Substitutions in a minibinder against the Pandoraea toxin RelE

A loop phenylalanine, touched by a leucine, a glutamate and a phenylalanine of the starting binder, marked the site on the target, the addiction module toxin RelE from Pandoraea. Near it lay other aromatic side chains and a helical stretch carrying both acidic and basic residues. The binder was a helical miniprotein of 68 residues that met this surface with its first and third helices. All structures and changes in binding described here were predicted computationally, and none was confirmed by measurement.

Target sequence: MNYRRIQWTVEAAGERKRILRDIAERDGNAVRRLNQLFRKSVDRLEIFPEFGPQGDIPGTRHLTVHKNYRVIYKVEEEYVEVLAVHHVRRQDIPMS

Starting binder sequence: SEKLIRDFEKIGRATKSRDAKRVIRRILRLLRRKETASGDEKRRLRRETARLAKELEALFHEEDARKQ

Computed backbone of the complex, before any changes:
């Protein structure tokens, strides 16, 4: 049975909170939609902890929540730890 | 198991995919039957649930690929 609780580091929770606050200044409905996307995507990790592909840093995985947002996480024995929330839009453009 | 049932119910409400909802309903039915099953029936239900969970995971990967 692969049930695992989701834990957020202080850093990751702060990053999510900042992102939601920045959007709330412009569009409260966008806040609700993005928060729902975070919950939808991250809640899957309670059942499918290895859902996201492995990241460049050994031991980490990533999960796209939205075309502009990705979470970085790792799987522990008893929990899934969300390490960071990244805004990826500026970094999705190929350089070459 | 009660937490696992709640997790699948939560995920089922959140997904808009009809195929994923159908698979989740089948998983939930098997999980509930497993609560009262014993012996070989419980083992068989566990195997079928695992198969359906892999199918659900594949459906979620397809869904996420379309959002990219």
């Amino acid at each position: 049975m692969n049930y695992r609780r989701i834990q957020w580091t202080v850093e990751a929770a702060g990053e999510r909170k900042r992102i939601l606050r920045d959007i709330a200044e412009r569009d409260g409905n966008a806040v609700r939609r993005l928060n729902q996307l975070f919950r939808k995507s991250v809640d899957r990790l309670e059942i499918f902890p290895e859902f996201g592909p492995q990241g460049d840093i050994p031991g980490t995985r990533h999960l796209t929540v939205h075309k502009n947002y990705r979470v970085i996480y790792k799987v522990e024995e008893e929990y899934v730890e969300v390490l960071a929330v990244h805004h990826v839009r500026r970094q999705d453009i190929p350089m070459s | 198991s009660e937490k696992l049932i709640r997790d699948f119910e939560k995920i089922g409400r959140a997904t808009k995919s009809r195929d994923a909802k159908r698979v989740i309903r089948r998983i939930l039915r098997l999980l509930r039957r497993k609560e009262t099953a014993s012996g070989d029936e419980k083992r068989r239900l566990r195997r079928e649930t695992a198969r359906l969970a892999k199918e659900l995971e594949a459906l979620f990967h397809e869904e996420d690929a379309r959002k990219q």

Round 1 made the substitution E57S in the starting design, which served as the initial running best. Binder E57, on helix 3, lay against the target's loop residues F48 and F51. With E57S, the binder ranked below the running best in predicted binding. The variant could not be placed on the target with confidence, so its contacts were unknown. Serine may have been too short to cover the rings that the glutamate had reached.

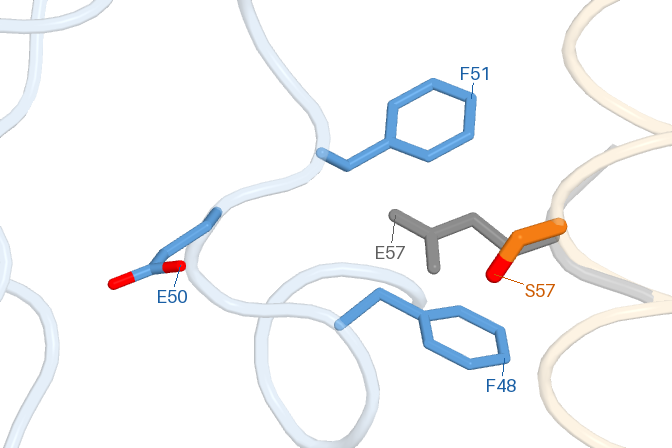
E57S is overlaid on the earlier design's pose, with the old side chain in gray, the new one in orange, and target F48, E50 and F51 in blue. Throughout, dashed lines are the polar contacts of just the one model drawn; the text counts only contacts that most of the models share.

Round 2 tested K10N on helix 1, where the lysine rested on target D43 and formed salt bridges with both D43 and E46. With K10N in place, predicted binding fell. No reliable model of the complex emerged. Asparagine is shorter than lysine and uncharged, so the loss probably reflected weaker attraction to this acidic part of the target.

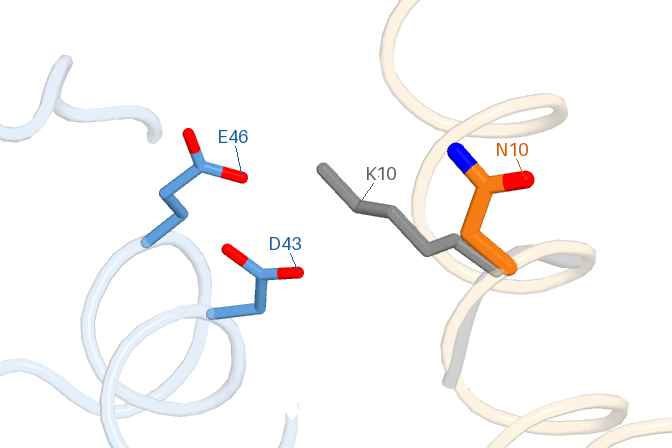
K10N is superimposed on the earlier pose beside target D43 and E46.

Round 3 introduced H61L on helix 3, replacing a histidine that touched target F51. The computed effect of H61L on binding was detrimental. The position of the leucine relative to the target remained uncertain. Although leucine is generally a reasonable partner for phenylalanine, this position may have suited a side chain with a polar group that could face water.

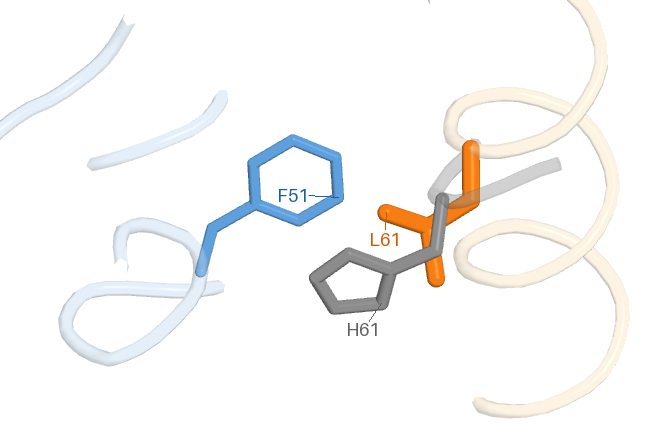
H61L is shown with target F51.

Round 4 made E57I, exchanging the glutamate that contacted target F48 and F51 for a branched hydrophobic residue. Relative to the running best, E57I was predicted to disfavor complex formation. The model gave no dependable binding orientation. Taken with the serine result, this suggested that the glutamate's reach, flexibility or charge mattered more here than hydrophobicity alone.

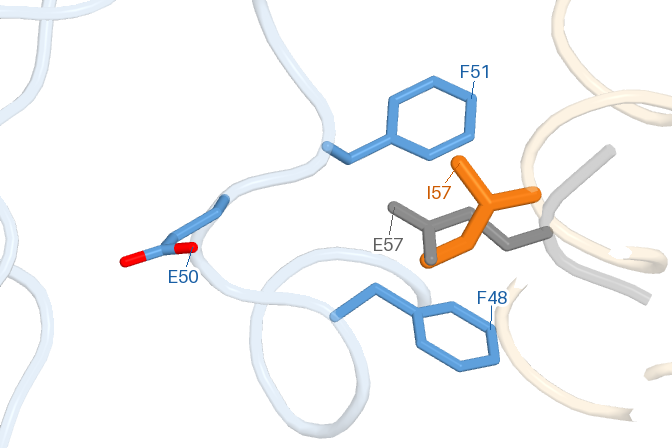
E57I appears next to target F48, E50 and F51.

Round 5 examined F60Q on helix 3, where the binder's phenylalanine sat among target R44, F48 and F51. The prediction for F60Q read as a probable loss in affinity. Contacts for the glutamine could not be assigned reliably. A polar amide was presumably a poor replacement for a nonpolar surface lying against aromatic rings and the arginine side chain.

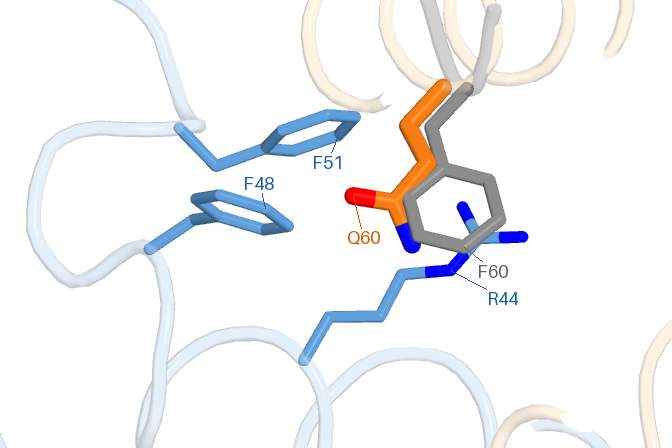
F60Q is laid onto the earlier pose among target R44, F48 and F51.

Round 6 tested E63N on helix 3, at a glutamate that formed salt bridges with target K40 and R44. With E63N, the binder was expected to bind less well than the running best, which remained the starting design. The bound arrangement was unresolved. The likely cost was the removal of a negative charge that had complemented the target's basic residues.

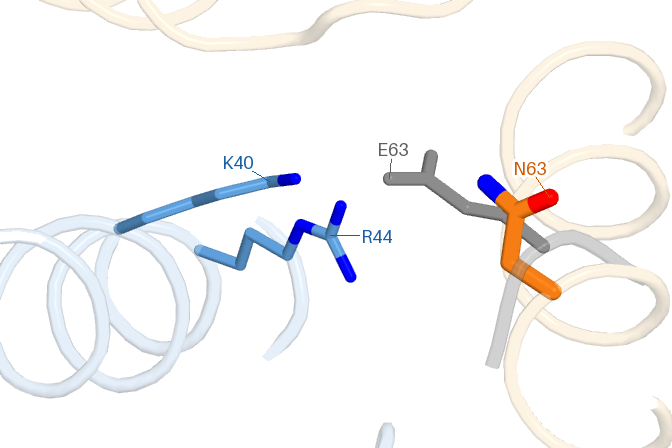
E63N is overlaid on the earlier pose with target K40 and R44.

Round 7 introduced L56V on helix 3, shortening a leucine that leaned on target F48. With L56V in place, predicted binding rose sharply, and the variant became the running best. The valine still touched F48, while contacts shifted on helix 1. Binder D7 now reached target E46, binder I11 gained contact with target D43 and R44, and binder K10 lost its salt bridge to D43. The smaller side chain may have let the helices settle more closely on the target, although the contact at position 56 did not itself explain so large a gain.

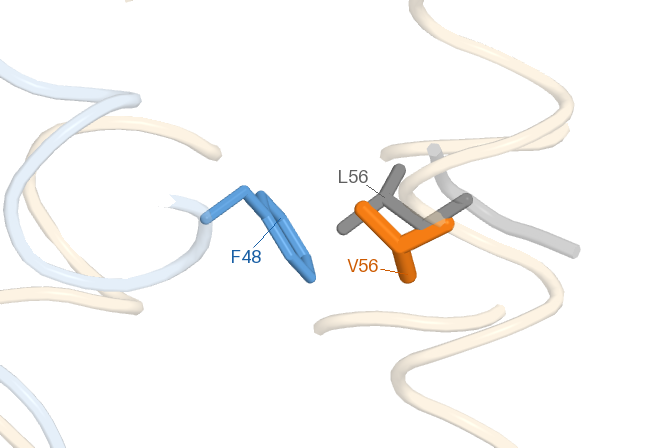
L56V is shown against target F48.

Round 8 applied E57I to the design carrying V56, in which binder E57 still lay against target F48 and F51. The modelled effect on binding was strongly detrimental, and no trustworthy placement was obtained. Isoleucine had thus been unfavorable with either leucine or valine as its neighbor, which pointed to a preference of position 57 itself.

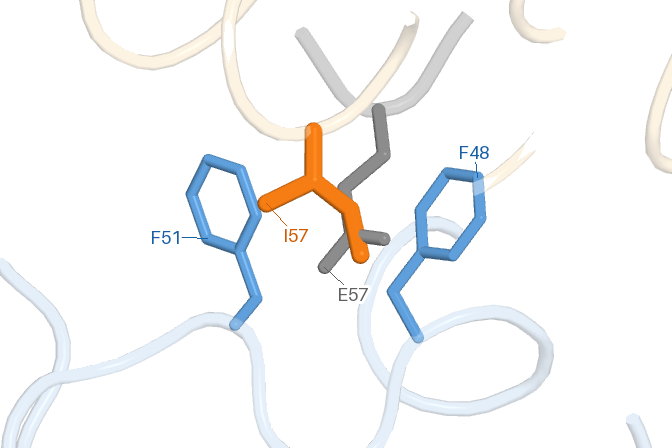
E57I is drawn beside target F48 and F51.

Round 9 made K10N in the same running best, where the lysine's remaining salt bridge was to target E46. Relative to that design, K10N was predicted to disfavor complex formation by a wide margin. The asparagine's contacts could not be determined. Because the bridge to target D43 was already absent, the result suggested that a positive charge near E46 was valuable in its own right.

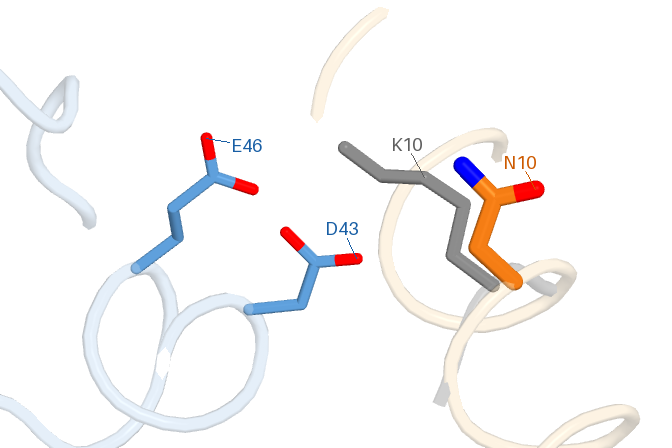
K10N is placed on the earlier design's pose near target D43 and E46.

Round 10 tested E57W, putting a large aromatic residue where the glutamate met target F48 and F51. The computed result for E57W indicated a large loss in affinity. The complex was too uncertain to show whether the indole met either ring. Small, branched and aromatic replacements had all fared worse, and since each also removed the charge, the contributions of shape and charge could not be separated.

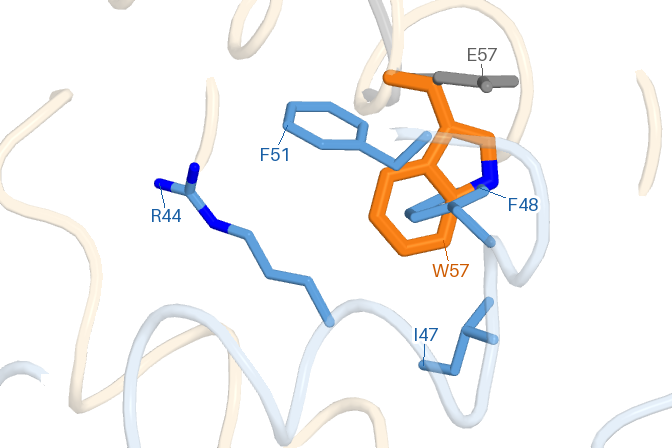
E57W is superimposed on the earlier pose with target R44, I47, F48 and F51.

Round 11 introduced K3M near the start of helix 1, where the lysine lay on target Y3. With K3M, the binder ranked far below the running best in predicted binding. Methionine touched Y3 as well, so the contacts did not account for the drop. The lysine's charged amino group may have offered the tyrosine a polar interaction that methionine could not.

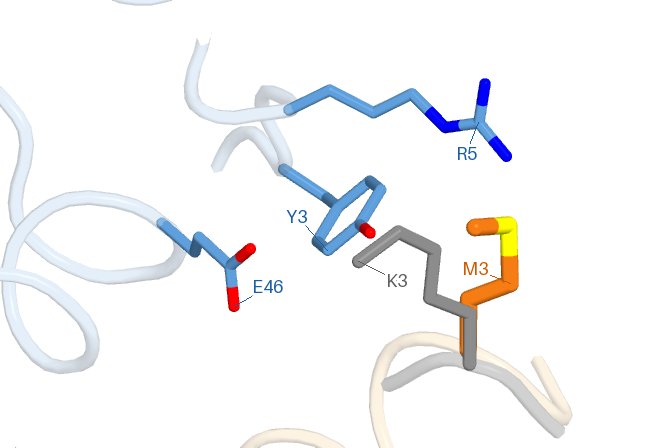
K3M appears with target Y3, R5 and E46.

Round 12 examined K67E near the end of helix 3, where the binder's lysine stood close to the like charge of target K40. With K67E in place, computed binding rose substantially, and the substitution joined L56V in the running best. The glutamate formed a salt bridge with K40, and elsewhere binder K3 gained a hydrogen bond to target Y3. The charge reversal probably helped by both removing a repulsion and adding an attraction. It also extended the acidic face that binder E63 and D64 presented to the target.

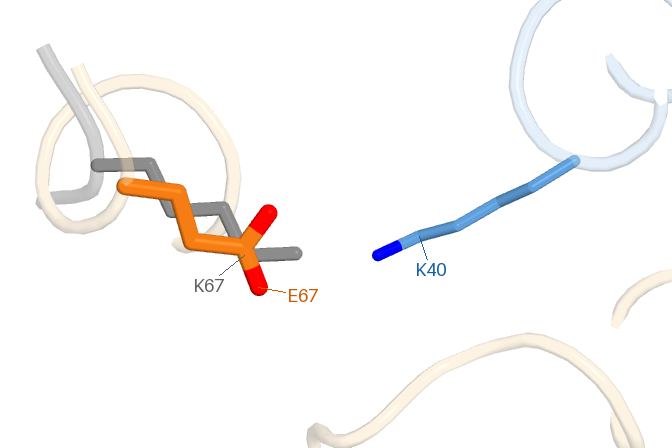
K67E is shown opposite target K40.

Round 13 made D7A on helix 1, where the aspartate contacted target Y3 and I47 and sat near the negative charge of target E46. The predicted effect of D7A on binding was favorable, and it was carried forward with L56V and K67E. Alanine fitted against Y3, E46 and I47. Binder L4 also came into contact with target Y3, while binder K3 lost its hydrogen bond to that residue. The gain plausibly came from relieving the repulsion with E46 and placing a small nonpolar group beside the tyrosine and isoleucine.

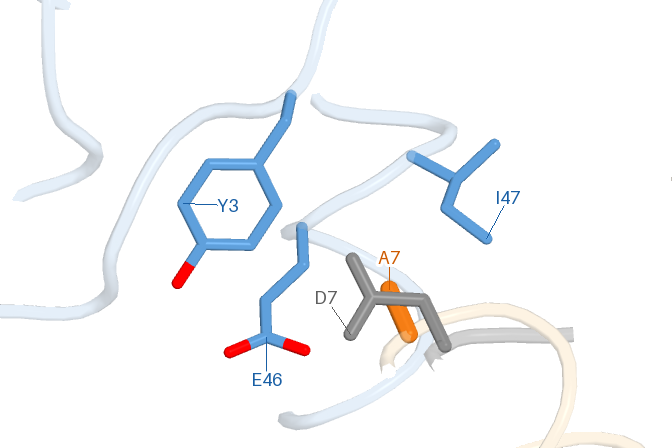
D7A is drawn among target Y3, E46 and I47.

Round 14 tested L4V on helix 1, at the leucine that now touched target Y3. Relative to the running best, L4V was predicted to leave complex formation about the same, and it was not retained. The valine met both Y3 and I47 of the target, but binder I11 lost contact with I47 and binder T49 with target M1. These gains and losses may have roughly cancelled.

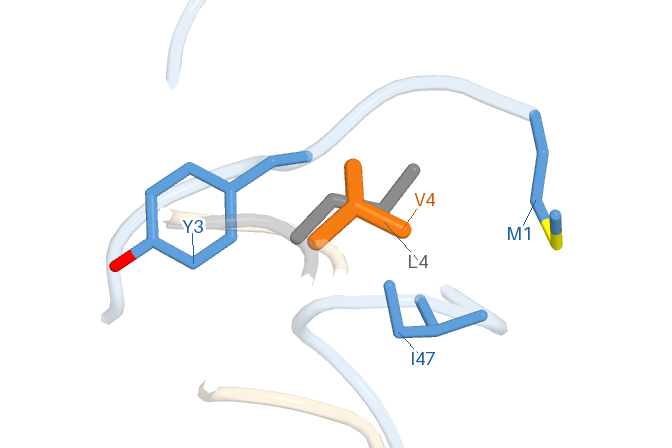
L4V is shown with target M1, Y3 and I47.

Round 15 introduced A7W, enlarging the alanine that sat against target Y3, E46 and I47. The prediction for A7W pointed to a loss in affinity, so alanine stayed. Tryptophan kept those partners, reached target R44 and F48, and formed hydrogen bonds to E46 and the backbone of target D43. However, binder F8 and I11 both lost contact with I47, and binder L4 moved from Y3 to I47. The bulky ring apparently made its own contacts at the expense of the surrounding fit of helix 1.

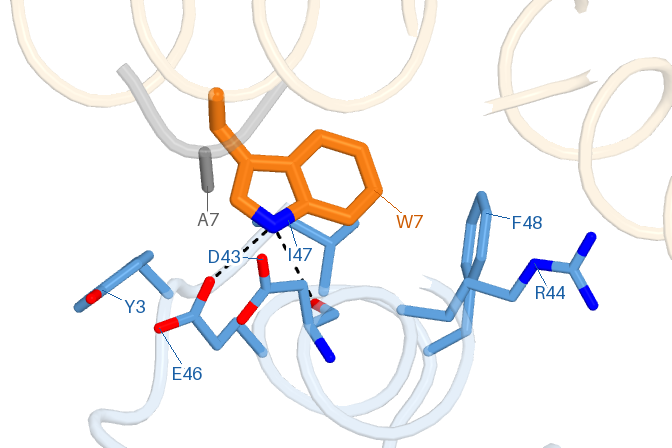
A7W appears among target Y3, D43, R44, E46, I47 and F48.

Round 16 made H61K at the histidine bordering target F51. With H61K, the binder ranked alongside the running best in modelled binding, and the histidine was kept. Lysine preserved the contact with F51. Its hydrocarbon stem and charged tip may have supplied the mixed character that leucine lacked, although leucine had been tested in the starting design.

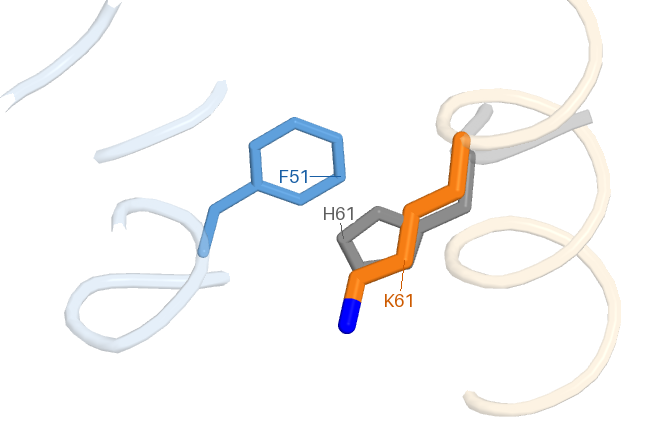
H61K is drawn next to target F51.

Round 17 examined F60L at the phenylalanine lying among target R44, F48 and F51. With F60L in place, predicted binding stayed about level, and the running best was unchanged. Leucine retained the same partners. Elsewhere, binder L4 gained contact with target I47 and binder I11 with F48, while I11 left target D43 and binder A53 left target M1. Together with the glutamine result, this suggested that position 60 needed hydrophobic bulk but not necessarily an aromatic ring.

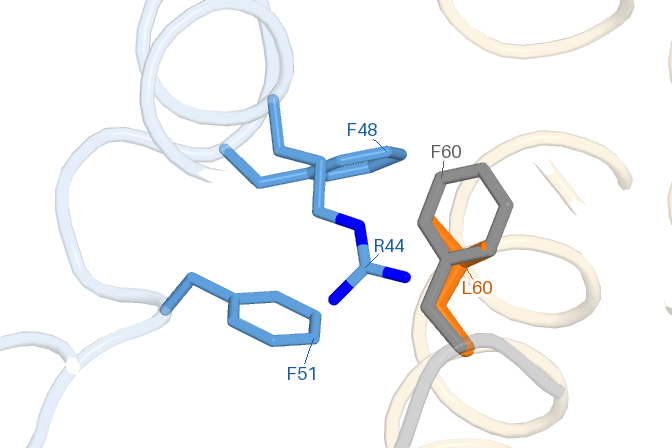
F60L is shown with target R44, F48 and F51.

The best design overall carried D7A+L56V+K67E. It ranked far above the starting design in predicted binding, and its interface was modelled with confidence.

Final binder sequence: SEKLIRAFEKIGRATKSRDAKRVIRRILRLLRRKETASGDEKRRLRRETARLAKEVEALFHEEDAREQ

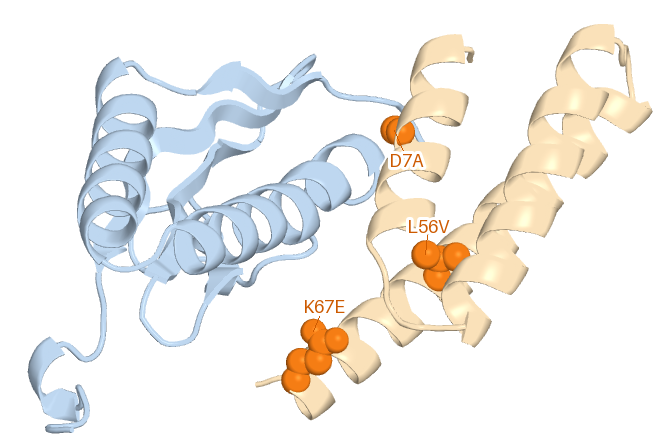
The whole final complex is shown with the target in pale blue, the binder in pale orange, and the side chains changed by D7A+L56V+K67E as orange spheres.

Overall, the predictions favored a binder that covered the target's F48 and F51 with helix 3 and matched the charges nearby. On that helix they preferred valine to leucine at 56, accepted phenylalanine or leucine at 60, and accepted histidine or lysine at 61. Glutamate at 57 outranked every replacement tried. The target's K40 and R44 were best met by acidic side chains at binder positions 63 and 67, accompanied by D64, which was not varied.

On helix 1, the predictions favored lysine at 3 against target Y3, lysine at 10 opposite target E46, and a small, uncharged residue at 7, with binder F8 and I11 resting on target I47. Position 4 tolerated leucine or valine. The features they argued against were like charges facing target K40 or E46, loss of the salt bridges from binder positions 10 and 63, methionine at 3, a polar amide at 60, leucine at 61, and a side chain as bulky as tryptophan at 7.